# A minibinder against a bS18 alanine N-acetyltransferase

Target sequence: MRRPLPDQKERLAGLRPMSLLDLARVAAIERSIYDFPWTEGNFRDSLNAGHEGWLLESMESPGKLKAYALLMWIVDEVHLLNVSVRADEQGQGIGRRLMQWLLAHCYAQGAQSMLLEVRPSNHVALRLYAAFGFEHIGTRRAYYPARGGVREDAWVLRCRLETVLA

Starting binder sequence: MSRIDKEEVKRLVQEVLRSGEPQEAILPYEVLTGRSIKARVSAEPESDETARVHVEILSSEDSSSGKGSRYEVIVNRDARVLEIVRIDRV

The predicted pose of the binder on its target:
Amino acid sequence: MRRPLPDQKERLAGLRPMSLLDLARVAAIERSIYDFPWTEGNFRDSLNAGHEGWLLESMESPGKLKAYALLMWIVDEVHLLNVSVRADEQGQGIGRRLMQWLLAHCYAQGAQSMLLEVRPSNHVALRLYAAFGFEHIGTRRAYYPARGGVREDAWVLRCRLETVLA
Amino acid sequence: MSRIDKEEVKRLVQEVLRSGEPQEAILPYEVLTGRSIKARVSAEPESDETARVHVEILSSEDSSSGKGSRYEVIVNRDARVLEIVRIDRV
Repeated sequence: MRRPLPDQKERLAGLRPMSLLDLARVAAIERSIYDFPWTEGNFRDSLNAGHEGWLLESMESPGKLKAYALLMWIVDEVHLLNVSVRADEQGQGIGRRLMQWLLAHCYAQGAQSMLLEVRPSNHVALRLYAAFGFEHIGTRRAYYPARGGVREDAWVLRCRLETVLA
Repeated sequence: MSRIDKEEVKRLVQEVLRSGEPQEAILPYEVLTGRSIKARVSAEPESDETARVHVEILSSEDSSSGKGSRYEVIVNRDARVLEIVRIDRV
């Protein structure tokens, strides 16, 4: 049995599906917060491949995007491909609230687990993911580009949704 | 929903496990923005209780240049993913 979706009062204000028309703004934010950003073409390819994109818009400043996420469904497992908060909105709990919504949304839609890759050096993200019950299950060696020609491993983390949300 | 209906995958897998023969179907792939997309899903026996499933998400807009996302998984008879063998995102 599928769990009902949260009612409208429990949703994040300003949350909506990402579309191709949003990508210039998404890519601009991406470039402003990452050393190795996805390109607009990468986002376009992702949406054209059927990945699930979400945006969080500002209710106070029309047209301003606060955050975004991309998900890839693999039967009953979901990979969180990207979750990002624009630099001037960080430190406000937005990332935590978006993650909580994404986990609940995926569980309600029948996902059994969520997987992601993360740089071991990203201590802020690791603490956030640990708080949601993500556990390290594997390592992809030399997965991420890094400055100076040195590559960084990716840790593969998994959250078992029924354990955390049930 | 941006995915393939798990019940359709389960039905395909159970037929593979019952018959011992590979199965293939073109299934709807739901996209939140309303675009019409399909996926080619093929399954073959992996063991007596598991199947290997290959999914290719098909773009209707550019078949000559486009490879959609592809993935390959090992699933049990309820289409629960046991192992992700390969992901080619684009």

The target was the [ribosomal protein bS18]-alanine N-acetyltransferase of Betaproteobacteria, and the binder was a 90-residue minibinder. The site on the target took in a helix and loop from Asp45 to His51, the adjoining strand through Trp54, and a stretch of strand and loop from Met72 to Leu81. Pro17, Ser19, Gln109 and Gln112 also contributed, giving a surface of hydrophobic side chains, acidic groups and accessible backbone.

All structures and changes in binding described here were computed, and none was measured. Each trial modified the running best, initially the starting design, and was compared with it.

## Trial 1: Ile84Val

Ile84, in the binder's fifth strand, only grazed the target's Ile74, Glu77, His79 and Leu115. Introducing Ile84Val was predicted to raise binding, and the change was carried forward. Valine kept faint contact with Ile74 and Glu77 alone. It preserves the β-branching that suits a strand and may have fitted more easily, but no new contact explained the gain.

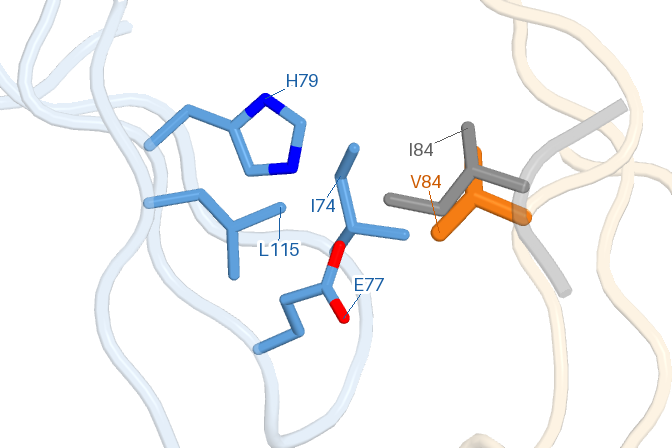
Ile84Val beside the target's Ile74, Glu77, His79 and Leu115, with the old side chain gray, the new one orange and target residues blue. In every panel, a dashed line is a polar contact in that particular model; the text follows the consensus of the predictions, so the two can differ.

## Trial 2: Leu32Lys and Glu61Lys

Both positions lay in binder loops. Leu32 packed against the target's Pro17, Glu52 and Trp54, while Glu61 brushed its Asn48. Together the changes greatly weakened predicted binding and were discarded. Lys32 still met Pro17 and Trp54 but lost Glu52, and Lys61 made no lasting target contact. A charged group may sit poorly beside proline and tryptophan rings, although either change could have been responsible.

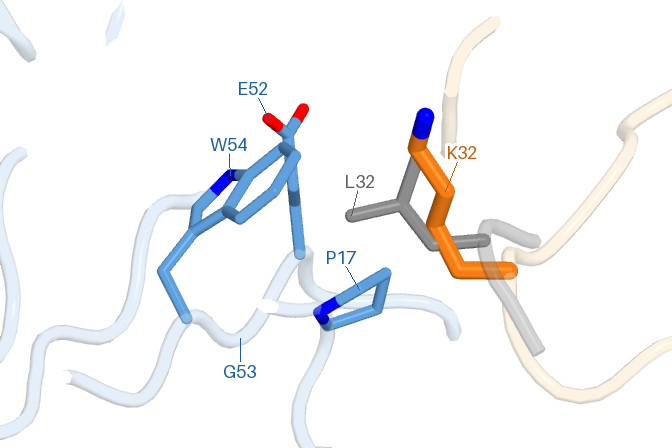
Leu32Lys with the target's Pro17, Glu52, Gly53 and Trp54.

## Trial 3: Glu61Ile

Here the binder's Glu61, with its light touch on the target's Asn48, was changed alone. Applied to the running best, Glu61Ile disfavored binding in the prediction and was dropped. Isoleucine found no stable partner on the target. Glutamate may suit this loop better, though so faint a contact explained little.

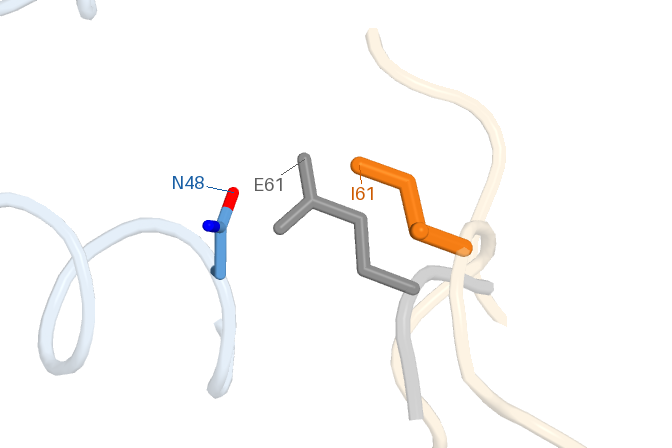
Glu61Ile near the target's Asn48.

## Trial 4: Ile57Phe

Ile57, in the binder's third strand, made marginal contact with the target's Ala49. In the Ile57Phe variant, modelled binding was weaker than in the running best, which was retained. The ring came no closer to packing on Ala49, although the binder's Met1 now met the target's Gln109. The contacts left the loss unexplained; the larger side chain may have been awkward to accommodate.

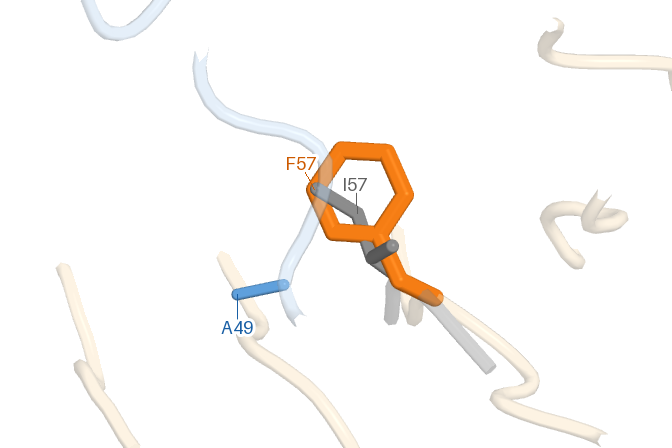
Ile57Phe near the target's Ala49.

## Trial 5: Ala79Val and Arg89His

In the binder's loops, Ala79 lightly touched the target's Val75 and Asp76, and Arg89 lay against its Leu81. The paired changes seemed to hurt predicted binding severely and were not kept. His89 had no persistent target contact, Val79 grazed only Val75, and the binder's Lys6 stopped packing on Asp76. Histidine may lack the reach of arginine, but the two effects could not be separated.

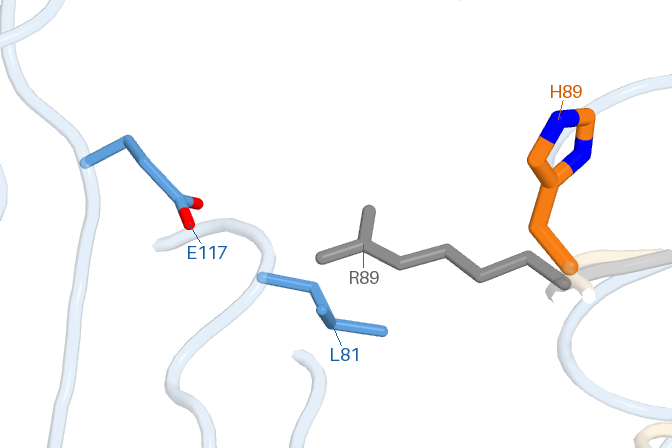
Arg89His with the target's Leu81 and Glu117.

## Trial 6: Glu61Ser and Tyr71Ile

The binder's Glu61 skimmed the target's Asn48, and Tyr71, in the fourth strand, rested on the target's Ile74. Introducing Glu61Ser and Tyr71Ile was predicted to lower binding sharply, so both were dropped. Ser61 made no steady contact, while Ile71 still met Ile74. Elsewhere, the binder's Tyr29 lost its hydrogen bond to the backbone of target Gly50, and its Arg89 left target Leu81. These losses suggested a shifted fit, attributable to neither change alone.

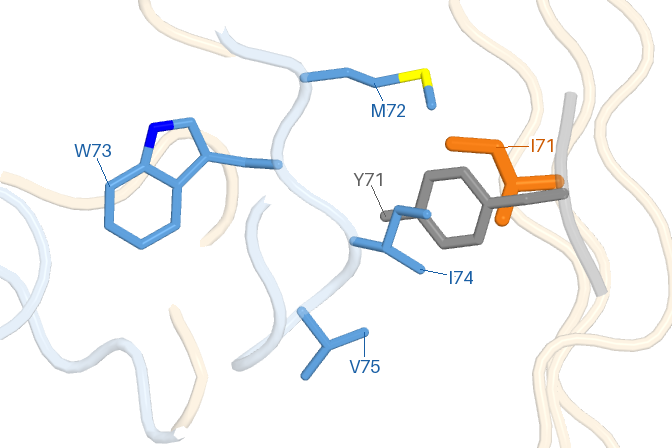
Tyr71Ile with the target's Met72, Trp73, Ile74 and Val75.

## Trial 7: Ser2Asn

Ser2, in the binder's N-terminal loop, packed against the target's Glu52. Ser2Asn greatly strengthened predicted binding and joined Ile84Val in the running best. Asparagine kept that packing and added hydrogen bonds to the backbone of the target's Gly50 and His51. Its amide reaches farther than a serine hydroxyl and can both donate and accept, which probably suited this loop.

Other contacts shifted too. The binder's Ile57 settled onto target Ala49, its Arg3 stopped packing on target Gln109, and its Tyr29 gave up both packing and hydrogen bonding with target Gly50.

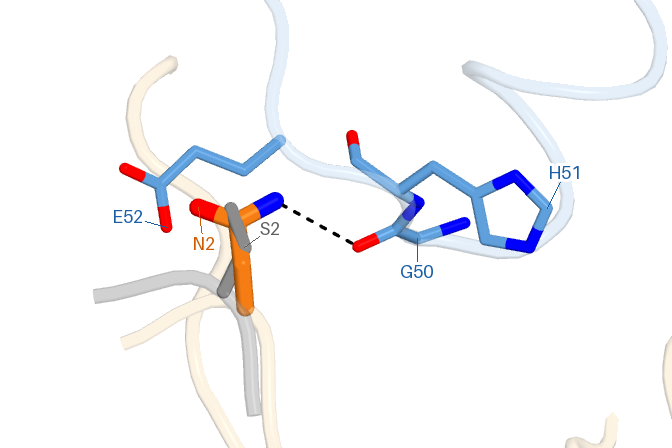
Ser2Asn with the target's Gly50, His51 and Glu52.

## Trial 8: Lys6Asn

Lys6, in the binder's first helix, packed on the target's Val75 and Asp76 and formed a salt bridge with Asp76. Applied to the running best, Lys6Asn was computed to disfavor binding and was set aside. The shorter, neutral side chain retained only Val75, and the binder's Ile57 left target Ala49. Added contacts from the binder's Met1 and Asn2 apparently could not make up for the missing charge pair.

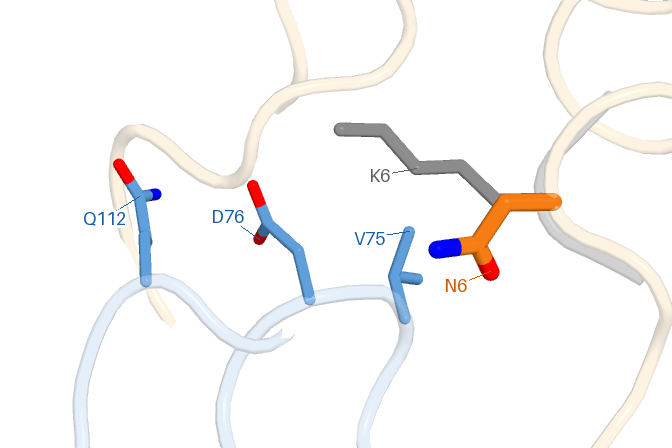
Lys6Asn with the target's Val75, Asp76 and Gln112.

## Trial 9: Tyr71Phe

The binder's Tyr71 now lay against both Met72 and Ile74 of the target. In the Tyr71Phe variant, predicted binding was far weaker than in the running best, and tyrosine stayed. Phenylalanine held Ile74 but lost Met72. The binder's Asn2 gained contacts, but its Arg35 lost a hydrogen bond to the backbone of target Leu47, and its Ile57 left target Ala49. The hydroxyl, also absent from the earlier isoleucine variant, may have helped position this side chain, though it showed no hydrogen bond to the target.

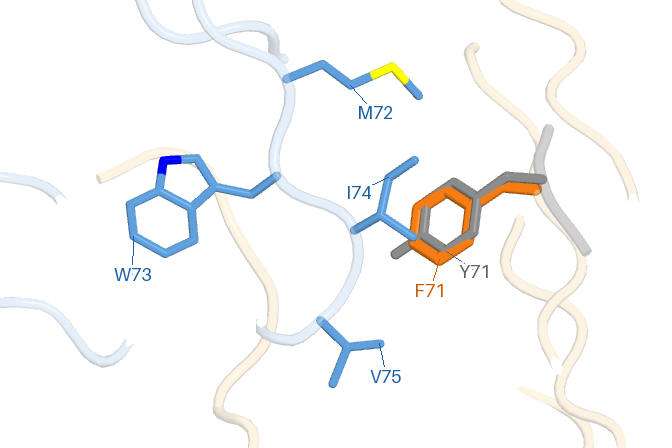
Tyr71Phe with the target's Met72, Trp73, Ile74 and Val75.

## Trial 10: Arg3Phe

From the binder's N-terminal loop, Arg3 packed on the target's Trp73 and hydrogen-bonded to both the backbone and side chain of its Gln109. The Arg3Phe change seemed to hurt modelled binding badly and was discarded. Phenylalanine still met Trp73 but had no donors to offer Gln109. Despite new backbone hydrogen bonds from the binder's Asn2 and Tyr29, the lost polar link was the likely cost.

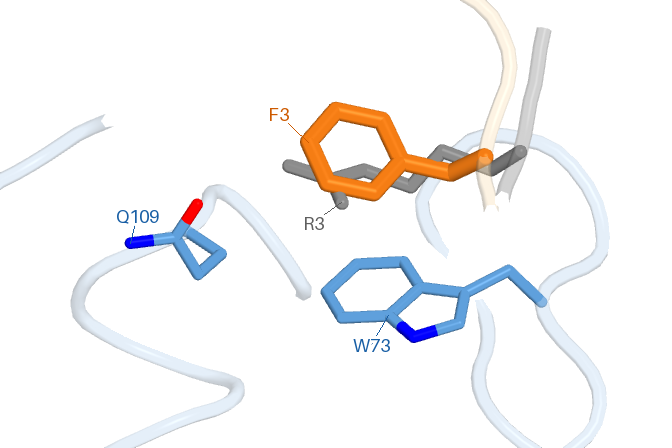
Arg3Phe with the target's Trp73 and Gln109.

## Trial 11: Ala79His

The binder's Ala79, just touching the target's Val75 and Asp76, was this time changed alone. Introducing Ala79His was predicted to lower binding steeply, and alanine was retained. Histidine touched the same residues just as faintly, but the binder's Lys6 lost its packing on both, along with its salt bridge. The larger side chain probably crowded Lys6 out, outweighing gains by the binder's Asn2 and Tyr29 around target Gly50.

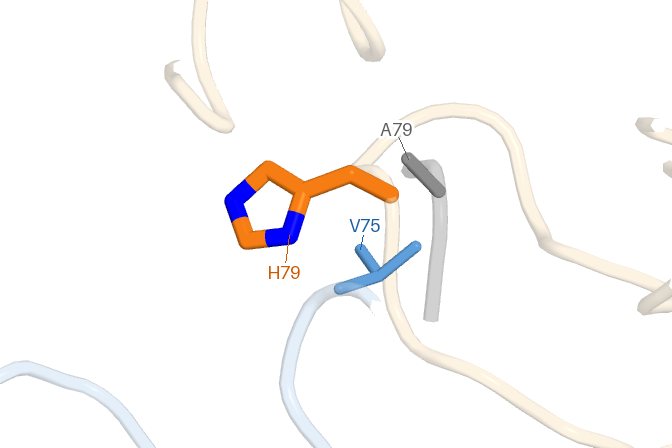
Ala79His beside the target's Val75.

## Trial 12: Tyr29Asn and Ala79Glu

Tyr29, in the binder's first strand, now only grazed the target's Ala49 and Gly50, as Ala79 did its Val75 and Asp76. The pair greatly weakened predicted binding and was dropped. The complex could not be modelled with confidence, so no new contacts could be assigned. Placing a larger, acidic residue near Asp76 and removing an aromatic ring were both plausible causes.

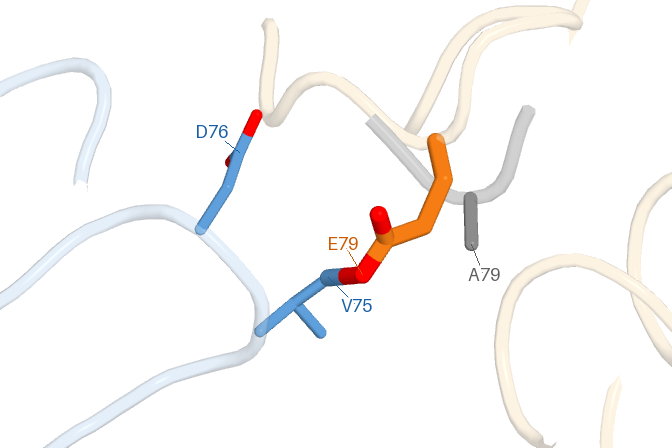
Ala79Glu with the target's Val75 and Asp76.

## Trial 13: Ala79Ile and Ile87Thr

The binder's Ala79 brushed the target's Val75 and Asp76, while Ile87, in the fifth strand, packed on its Met72 and Ile74. Applied to the running best, these changes strongly disfavored computed binding and were not kept. Ile79 packed on Val75, and the binder's Met1 and Asn2 added contacts, but Thr87 retained only Met72. Threonine may have covered this hydrophobic patch poorly, or added bulk at position 79 may again have been costly.

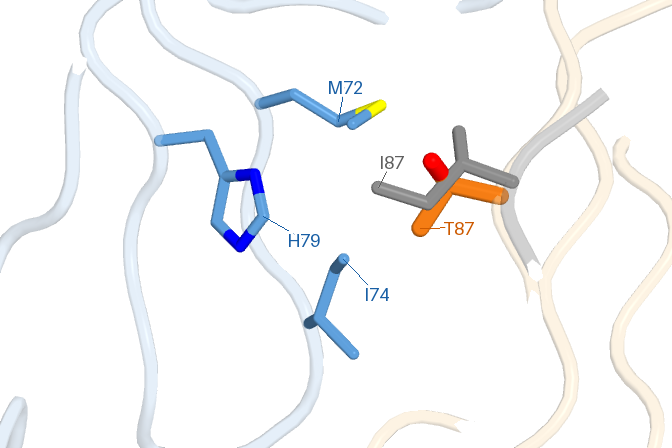
Ile87Thr with the target's Met72, Ile74 and His79.

## Trial 14: Tyr29Phe and Gly68Leu

The binder's Tyr29 lightly touched the target's Ala49 and Gly50, and Gly68, in a binder loop, had no steady target contact. In the variant carrying both changes, predicted binding was stronger than in the running best, and both were carried forward. Phe29 packed on Gly50, whose lack of a side chain lets a ring approach the backbone. Leu68 stayed clear of the target but could have altered its own loop, so neither change could take sole credit.

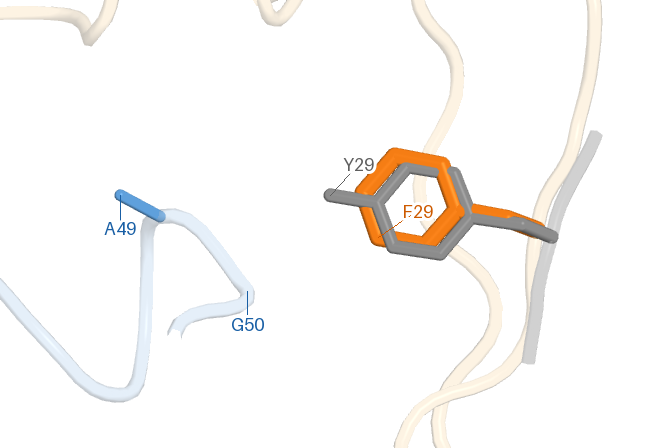
Tyr29Phe with the target's Ala49 and Gly50.

## Trial 15: Val90Ile

Val90, the binder's C-terminal residue, rested against the target's Asp45. The Val90Ile change seemed to do essentially nothing to predicted binding, and valine stayed. Isoleucine only grazed Asp45, suggesting that this terminal contact tolerated some loosening.

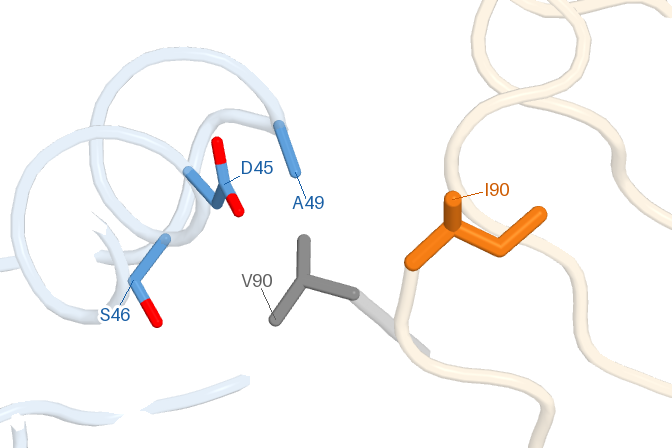
Val90Ile with the target's Asp45, Ser46 and Ala49.

## Trial 16: Thr33Phe

Thr33, in a binder loop, packed on the target's Ser19. Introducing Thr33Phe was predicted to lower binding greatly, and it was discarded. The ring still met Ser19, but the binder's neighboring Leu32 lost target Glu52, and its Arg80 came near the like-charged Arg160 of the target. The added bulk may have pushed the binder into a poorer fit.

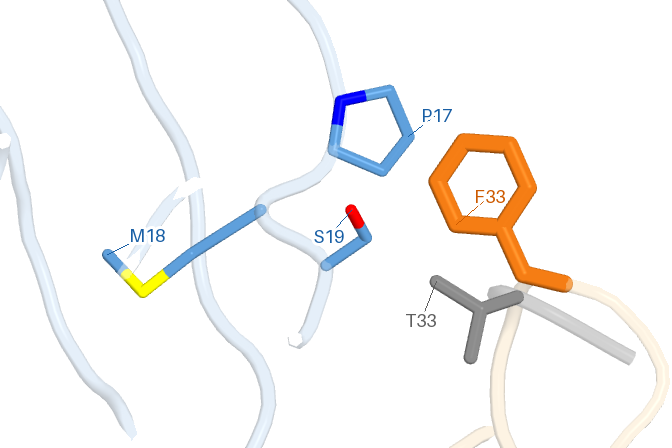
Thr33Phe with the target's Pro17, Met18 and Ser19.

## The resulting design

The best design overall came from trial 14 and carried Ser2Asn, Tyr29Phe, Gly68Leu and Ile84Val. Its predicted binding was far stronger than that of the starting design, and its interface was modelled with confidence.

Final binder sequence: MNRIDKEEVKRLVQEVLRSGEPQEAILPFEVLTGRSIKARVSAEPESDETARVHVEILSSEDSSSGKLSRYEVIVNRDARVLEVVRIDRV

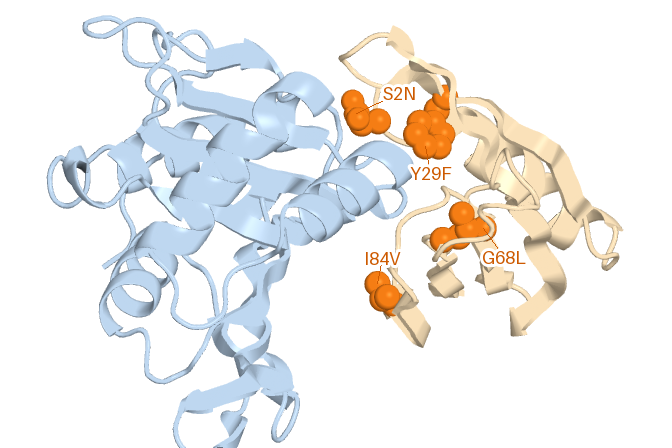
The final complex, with the target pale blue, the binder pale orange and the side chains that differ from the start as orange spheres.

## What the target wants from a binder

The predictions favored polar anchors near the binder's N-terminus: asparagine at position 2 for the backbone of target Gly50 and His51, arginine at 3 for target Trp73 and Gln109, and lysine at 6 for target Asp76. They also favored tyrosine at 71, against target Ile74, the smaller valine at 84, and glutamate at 61.

Other preferences rested on paired changes and were less certain. These were phenylalanine at binder position 29 against target Gly50, accompanied by leucine at 68; leucine at 32 against target Pro17 and Trp54; and isoleucine at 87 and arginine at 89 along the target's Met72, Ile74 and Leu81. The binder's Val31, Arg80 and Val81 also contacted the target but were never varied, while position 90 accepted valine or isoleucine.

The predictions argued against removing the polar anchors or the Tyr71 hydroxyl, and against phenylalanine at binder positions 33 and 57. They favored keeping alanine at binder position 79, since every variant with a larger residue there fared far worse, even though the alanine itself made only faint contact with the target.